# Side-chain replacements in a minibinder against RhaS

The binding site on the L-rhamnose operon regulatory protein RhaS from Bacteroidota is a largely nonpolar helical surface, bordered by charged side chains and short loops. A binder must cover its leucines, isoleucines and tyrosines while leaving nearby polar groups with either water or a hydrogen-bonding partner.

Target sequence, which may represent one domain: MDNLLNNYFEEENSLKNGLPSVKYISTELKLSQRYLSDMLSSLTGLNTQQYIQNAVIEKAKEKLSTTSLSVSEIAYELGFEHSQSFSKLFKI

Starting minibinder, 63 residues: MATAIRFQMELLEELVRITQRAIARTKAAGGSRRNRRRIAELRDFISDLRAVIAKLARELARQ

Computed backbone of the complex, before any changes:
């Protein structure tokens, strides 16, 4: 059991899309991705992906303005495997 | 990664706050049966969010 959860944390955070995972949040909440998206839409007006992307962009802006970290370092801190994936989401 | 875990926790904690504000707005709208049912649904969502936050906090402590 613990190994499955640890794999989710490491794989979902560090791989594939470069975003904190929509699947991870849905799996941990034991909710369908549709229910989560419907709930987020009713609460925020955003779907799950939009909510996470906005949060990533706002955190990246904060780190750029408050630290000397490079874009690559910030991407790594936010769980992106490759800085190119992060750069596509981020506009200065 | 501890930084990524903290970011995930921060994101979920903001959802808790947003949901708490929705509960307050629904209470202010009146005590109808529909509003009471909505409040119960929102409280269940907060409970689910806090369970995930607690799991992340335990993982963070192991880093």
């Amino acid at each position: 059991m613990d190994n499955l959860l640890n794999n989710y944390f490491e794989e979902e955070n560090s791989l594939k899309n470069g975003l904190p995972s929509v699947k991870y949040i849905s799996t941990e909440l034991k909710l369908s991705q549709r229910y989560l998206s419907d709930m987020l839409s009713s609460l925020t007006g955003l779907n799950t992906q939009q909510y996470i992307q906005n949060a990533v962009i706002e955190k990246a802006k904060e780190k750029l303005s408050t630290t000397s970290l490079s874009v690559s370092e910030i991407a790594y801190e936010l769980g992106f495997e490759h800085s190119q994936s992060f750069s596509k989401l981020f506009k200065i | 990664m501890a930084t990524a875990i903290r970011f995930q926790m921060e994101l979920l904690e903001e959802l808790v706050r947003i949901t708490q504000r929705a509960i307050a707005r629904t209470k202010a709208a009146g005590g109808s049966r529909r509003n009471r049912r909505r409040i119960a649904e929102l409280r269940d969502f907060i409970s689910d969010l806090r369970a995930v936050i607690a799991k992340l906090a335990r993982e963070l402590a192991r880093q």

All structures and outcomes below were computed with a structural model, so they are plausible predictions that no experiment has checked.

The starting binder met the target with two helices. On helix 1, Phe7, Leu11, Leu15 and Ile18 followed a strip running from target Leu78 past Tyr51 to Leu43. On helix 2, Phe45, Leu49 and Val52 covered the region around target Met39, Leu36 and Leu29. Binder Glu10 and Lys55 formed salt bridges with target Lys59 and Glu28, respectively. Each variant was made from, and compared with, the current lead, which was initially this design.

## Phe7Glu

Phe7, on binder helix 1, rested against target Ala55, Val56, Lys59 and Leu78. With glutamate in its place, predicted binding was weaker, and the starting design was retained. The variant could not be placed reliably on the target. Although glutamate might pair with Lys59, putting a charge among the nonpolar neighbors probably cost more than such a pair could return.

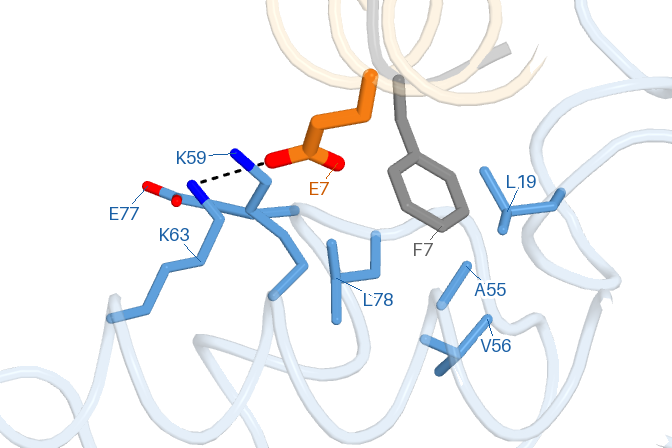
Phe7Glu near target Ala55, Val56, Lys59 and Leu78, with the old side chain in gray, the new one in orange and target residues in blue. Here and below, any dashes link polar atoms that lie close in one sampled model; only those that persist from model to model count as bonds in the text.

## Glu14Trp

Binder Glu14, on helix 1, only grazed target Tyr51. Its replacement with tryptophan was disfavored by the calculation and was not kept. No dependable binding geometry emerged, and the marginal original contact does not explain the loss. The indole ring may have been too bulky for the space.

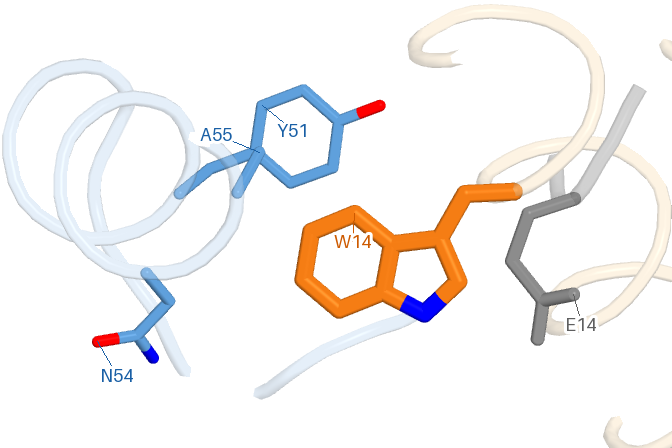
Glu14Trp beside target Tyr51, Asn54 and Ala55.

## Val52Phe

On binder helix 2, Val52 lay against target Glu28 and Leu29. Predicted affinity was higher with phenylalanine, and this variant became the current lead. The ring kept both contacts and extended to target Tyr24 and Ile25, while binder Leu42 gained a contact with target Met39. The larger side chain probably covered nonpolar surface that valine was too short to reach.

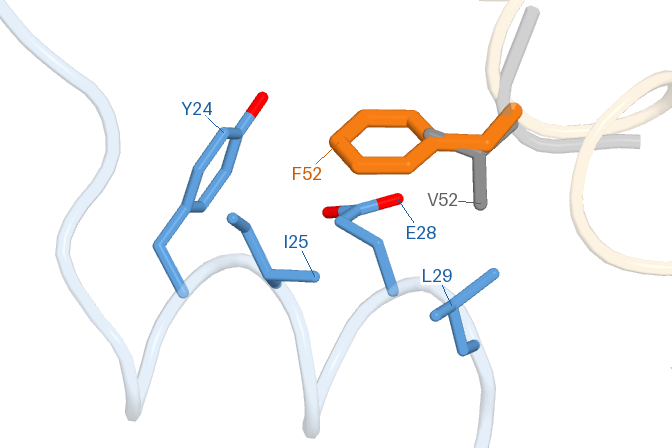
Val52Phe with target Tyr24, Ile25, Glu28 and Leu29.

## Leu42Val

Binder Leu42, which now touched target Met39 from helix 2, was replaced with valine. The variant scored far below the current lead and was set aside. Its position on the target was uncertain. Valine is shorter than leucine, and its branching next to the backbone suits helices less well, so both packing and helix stability may have suffered.

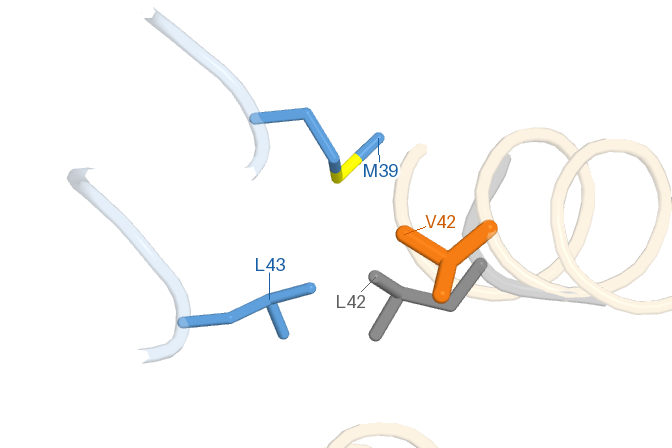
Leu42Val, superimposed on the earlier design's pose, near target Met39 and Leu43.

## Phe7Leu and Glu41Pro

This variant carried leucine in place of Phe7 on helix 1 and proline in place of Glu41 on helix 2. Phe7 had contacted target Leu19, Ala55, Val56, Lys59 and Leu78, while Glu41 had hydrogen-bonded to target Tyr35 and touched Met39. Predicted binding was much weaker, and neither replacement was kept.

The model gave no trustworthy arrangement of the complex. Proline lacks the amide hydrogen needed within a helix, making distortion of helix 2 a likely cause, although this variant alone could not separate the two effects.

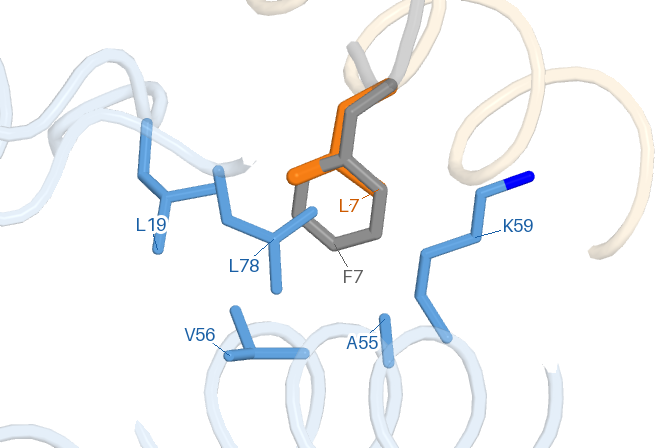
Phe7Leu among target Leu19, Ala55, Val56, Lys59 and Leu78.

## Phe52Met

Methionine replaced binder Phe52, whose ring spanned target Tyr24, Ile25, Glu28 and Leu29. The change was predicted to be strongly deleterious, so phenylalanine stayed. No new contacts could be assigned with confidence. Because methionine is also nonpolar, the result suggested that this patch responds to shape as well as hydrophobicity, with a flat, rigid ring fitting better than a flexible chain.

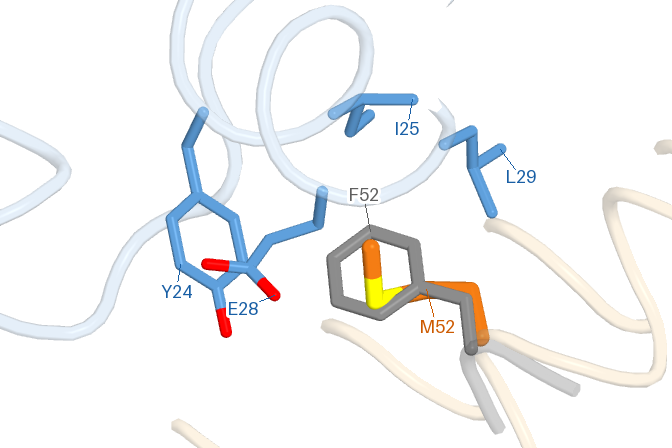
Phe52Met facing target Tyr24, Ile25, Glu28 and Leu29.

## Leu11Met

Leu11, on binder helix 1, sat against target Tyr51, Ile52 and Ala55, and its backbone hydrogen-bonded to Tyr51. The calculation favored methionine here, and it joined Phe52 in the current lead. Met11 had the same partners and the same hydrogen bond, so the contacts do not account for the gain. Its unbranched chain may have settled more comfortably among those residues.

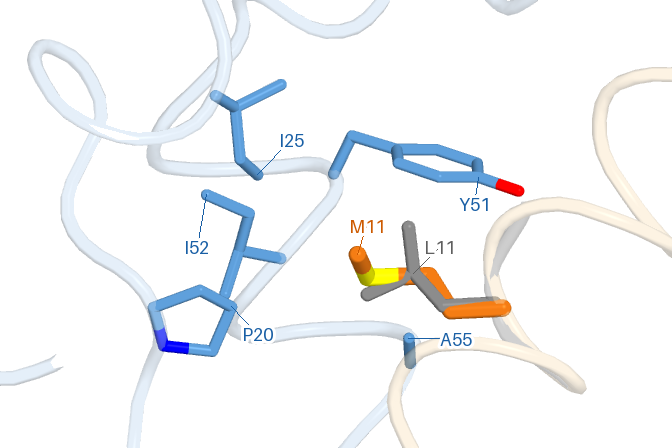
Leu11Met with target Pro20, Ile25, Tyr51, Ile52 and Ala55.

## Phe52Tyr and Leu56Arg

On binder helix 2, Phe52 became tyrosine and Leu56 became arginine. In the current lead, Phe52 contacted target Tyr24, Glu28 and Leu29, and Leu56 brushed Tyr24. Predicted affinity was far lower, and the pair was discarded.

Tyr52 touched target Ile25 and Glu28, while Arg56 found no consistent partner. Binder Leu42 and Leu49 also lost their respective contacts with target Met39 and Leu29. A new hydroxyl or charge beside this nonpolar patch may have shifted helix 2, but neither replacement was tested alone.

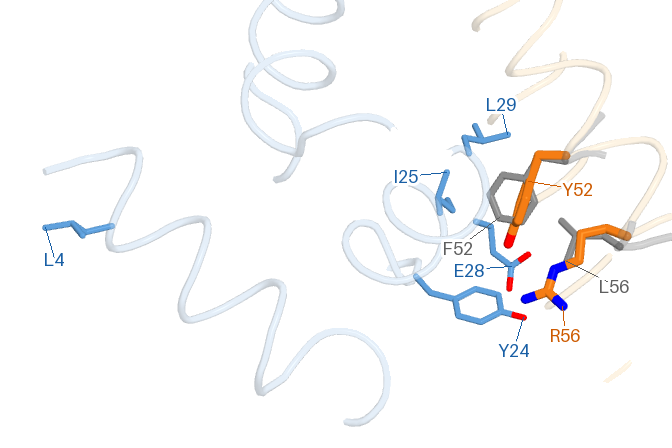
Phe52Tyr and Leu56Arg near target Tyr24, Ile25, Glu28 and Leu29.

## Met1Asn and Asp48Arg

Asparagine replaced Met1, at the binder's N terminus, and arginine replaced Asp48, on helix 2. Met1 had made no lasting target contact, and Asp48 had only skimmed target Leu29 and Leu31. This variant scored above the current lead, and both replacements were carried forward.

Arg48 lay along Leu29 and Leu31 and hydrogen-bonded to the target backbone at Leu29 and Lys30. Asn1 made only glancing contact with target Gly79. Arginine can cover nonpolar surface with its stem while donating hydrogen bonds to carbonyls with its tip. That offered a plausible explanation, though the contribution of each replacement was not isolated.

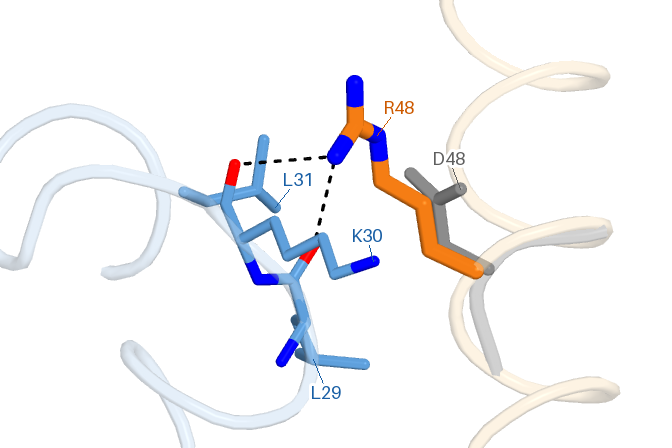
Asp48Arg beside target Leu29, Lys30 and Leu31.

## Leu15Phe and Arg48Lys

Binder Leu15, which met target Leu40 and Tyr51 from helix 1, became phenylalanine, and Arg48, which engaged target Leu29, Lys30 and Leu31, became lysine. The combination was predicted to be deleterious and was not adopted.

Phe15 kept the same partners, whereas Lys48 touched only Leu31 and made neither backbone hydrogen bond. Binder Met11 lost its packing and hydrogen bond with target Tyr51, and binder Ile18 lost target Thr44. New contacts joined binder Met11 to target Pro20 and binder Phe45 to target Leu40. The decline could reflect the missing bonds at position 48, displacement of helix 1 by the larger ring, or both.

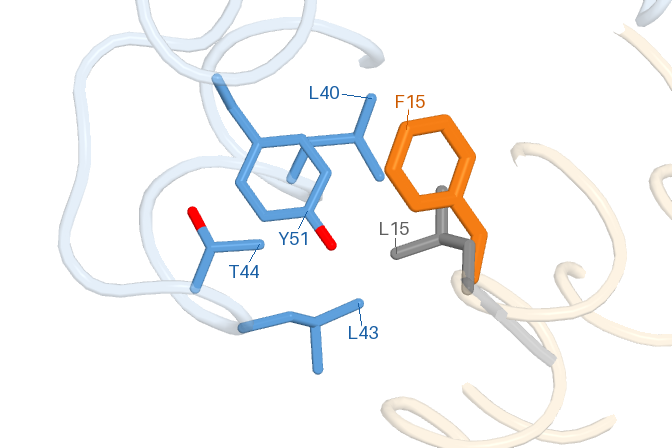
Leu15Phe with target Leu40, Leu43, Thr44 and Tyr51.

## Arg48His

Histidine replaced binder Arg48, the hydrogen-bonding partner of the target backbone at Leu29 and Lys30. Predicted affinity was essentially unchanged, and arginine remained in the current lead. His48 kept the bond to Leu29 and the contact with target Leu31, although binder Ile18 and Lys55 no longer packed against target Leu43 and Glu28, respectively. Arginine and histidine both bonded to the backbone, unlike aspartate and lysine, suggesting that this ability mattered more than positive charge.

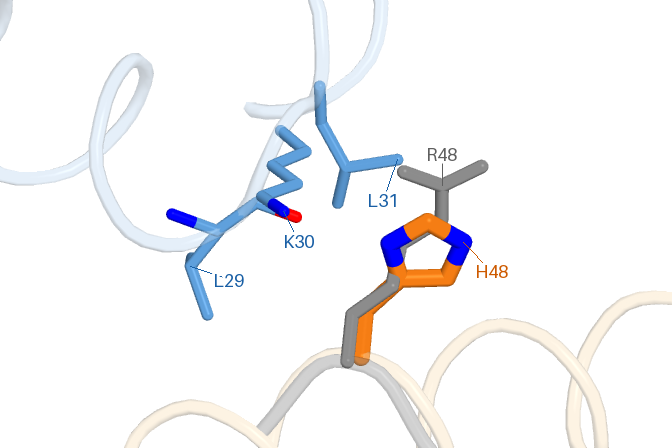
Arg48His next to target Leu29, Lys30 and Leu31.

## Ala4Met

Ala4, near the start of binder helix 1, lightly touched target Glu77 and Leu78. Replacement with methionine was predicted to be neutral and was not carried forward. Met4 reached target Gly18 and Leu78, while binder Glu10 came close to the similarly charged target Glu62. Repulsion may have offset the added packing, or packing at this edge may simply count for little.

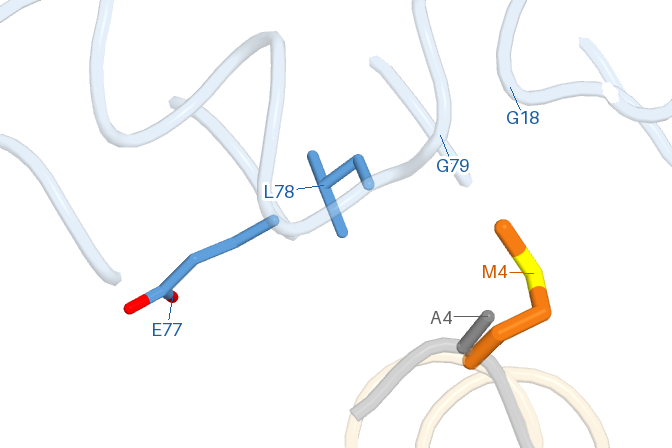
Ala4Met near target Gly18, Glu77, Leu78 and Gly79.

## Arg38Gln

Binder Arg38, on helix 2, hydrogen-bonded to target Ser42. With glutamine there, the variant scored about level with the current lead, which was retained. Gln38 had no persistent contact with the target. The original bond was probably worth little, as is common where water can substitute for a polar partner.

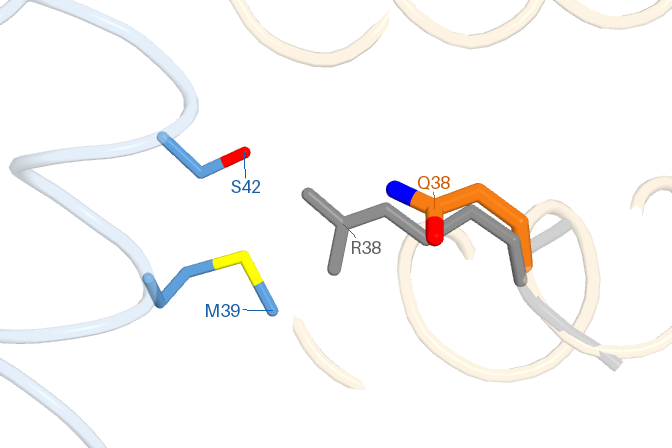
Arg38Gln with target Met39 and Ser42.

## Met11Gln

Glutamine replaced binder Met11, which contacted target Tyr51, Ile52 and Ala55. Predicted binding was weaker, so methionine was kept. Gln11 retained only Ala55 and lost the hydrogen bond from its backbone to Tyr51, and binder Ile18 parted from target Thr44. Glutamine resembles methionine in length, so the likely difficulty was its polar amide in a largely nonpolar site.

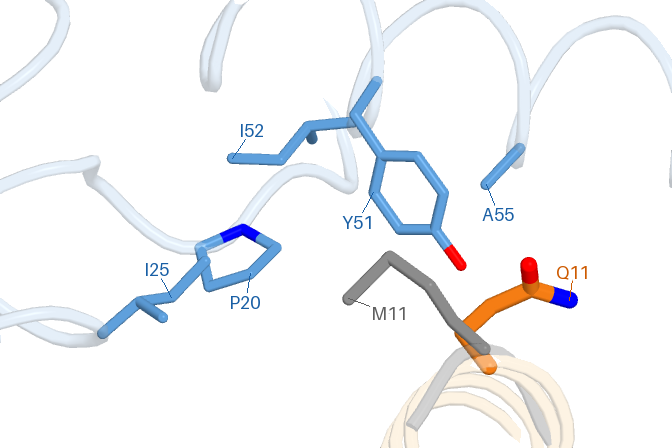
Met11Gln among target Pro20, Ile25, Tyr51, Ile52 and Ala55.

## Ala4Arg

Binder Ala4, in marginal contact with target Glu77 and Leu78, was replaced with arginine. The calculation showed no clear preference, and alanine stayed. Arg4 merely grazed target Gly79 and formed no salt bridge with Glu77. Together with the methionine result, this suggested a peripheral position that accommodates long side chains without benefiting from them.

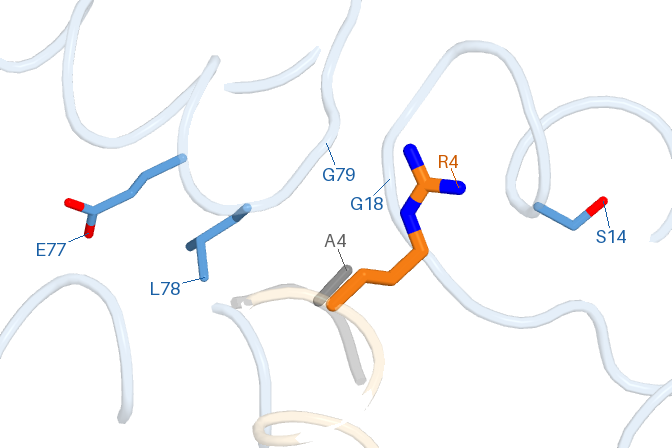
Ala4Arg near target Ser14, Gly18, Glu77, Leu78 and Gly79.

## Thr3Ala

Thr3, on binder helix 1, leaned against target Glu77. Shortening it to alanine left predicted binding about the same, and the current lead kept threonine. Ala3 scarcely reached Glu77, implying that the original contact contributed little.

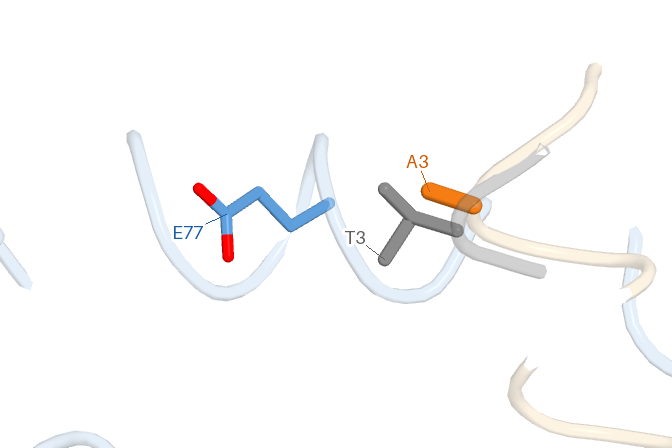
Thr3Ala beside target Glu77.

## Phe7Leu and Glu41Asn

Leucine replaced binder Phe7, and asparagine replaced binder Glu41. Phe7 had covered target Ala55, Val56, Lys59 and Leu78, while Glu41 by now only brushed target Tyr35 and Met39. The pair was predicted to be neutral and was not adopted.

Leu7 packed against Lys59 alone, and Asn41 remained as marginal as glutamate. Unless the two effects cancelled, position 7 tolerated a smaller nonpolar residue despite the lost contacts. This pointed to proline as the main liability in the earlier Phe7Leu and Glu41Pro variant, although that variant came from a different lead.

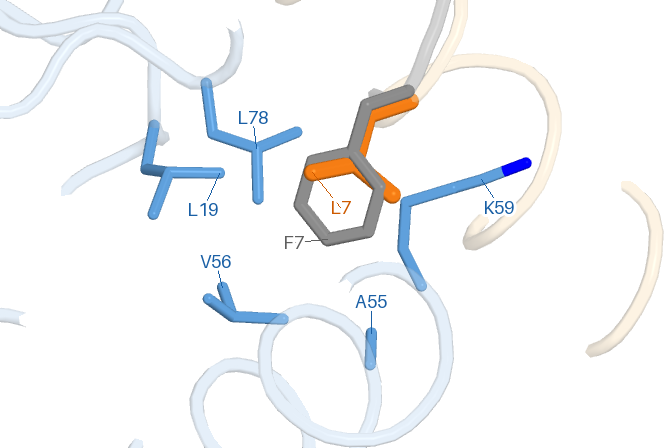
Phe7Leu, from the variant containing Glu41Asn, with target Leu19, Ala55, Val56, Lys59 and Leu78.

## Met1Asn, Leu11Met, Asp48Arg and Val52Phe combined

The best design of the series carried Met1Asn, Leu11Met, Asp48Arg and Val52Phe. It scored far above the starting design, and its interface was modelled with confidence.

Final sequence: NATAIRFQMEMLEELVRITQRAIARTKAAGGSRRNRRRIAELRDFISRLRAFIAKLARELARQ

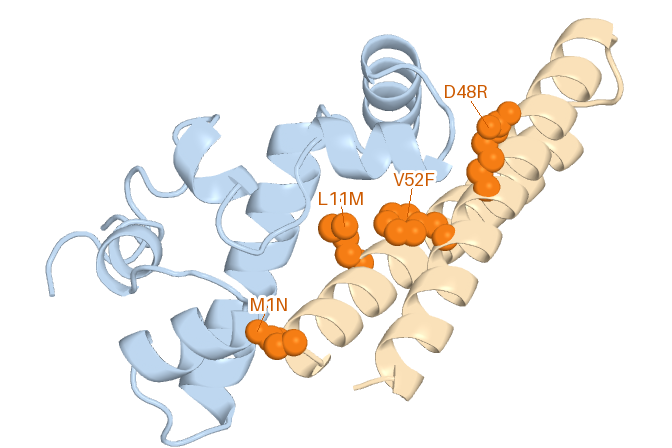
The whole final complex, with the target in pale blue, the binder in pale orange and side chains that differ from the start as orange spheres.

## What the predictions favor at this site

The predictions favor a continuous nonpolar face across both binder helices. On helix 1, position 7 suits a hydrophobic residue near target Val56 and Leu78, with phenylalanine retained and leucine apparently tolerated. Position 11 prefers methionine to leucine or glutamine against target Tyr51, Ile52 and Ala55. On helix 2, leucine is strongly preferred to valine at position 42, beside target Met39, and phenylalanine to valine or methionine at position 52, over target Tyr24, Ile25 and Leu29. Binder Leu15, Ile18, Phe45 and Leu49 complete the modelled face, though none was varied alone.

At the border, the calculation appears to favor a residue at position 48 that can hydrogen-bond to the target backbone around Leu29, with arginine and histidine about equal. The salt bridges from binder Glu10 and Lys55 were present in the final model but were not tested. Replacements at binder positions 3, 4 and 38 made little difference.

The predictions argue against glutamate or glutamine in the nonpolar sites at positions 7 and 11, respectively, and against tryptophan at 14, valine at 42 and methionine at 52. Proline within helix 2 is probably also best avoided. Phe52Tyr with Leu56Arg, and Leu15Phe with Arg48Lys, were disfavored as pairs, and each pair disturbed packing well beyond the replaced residues.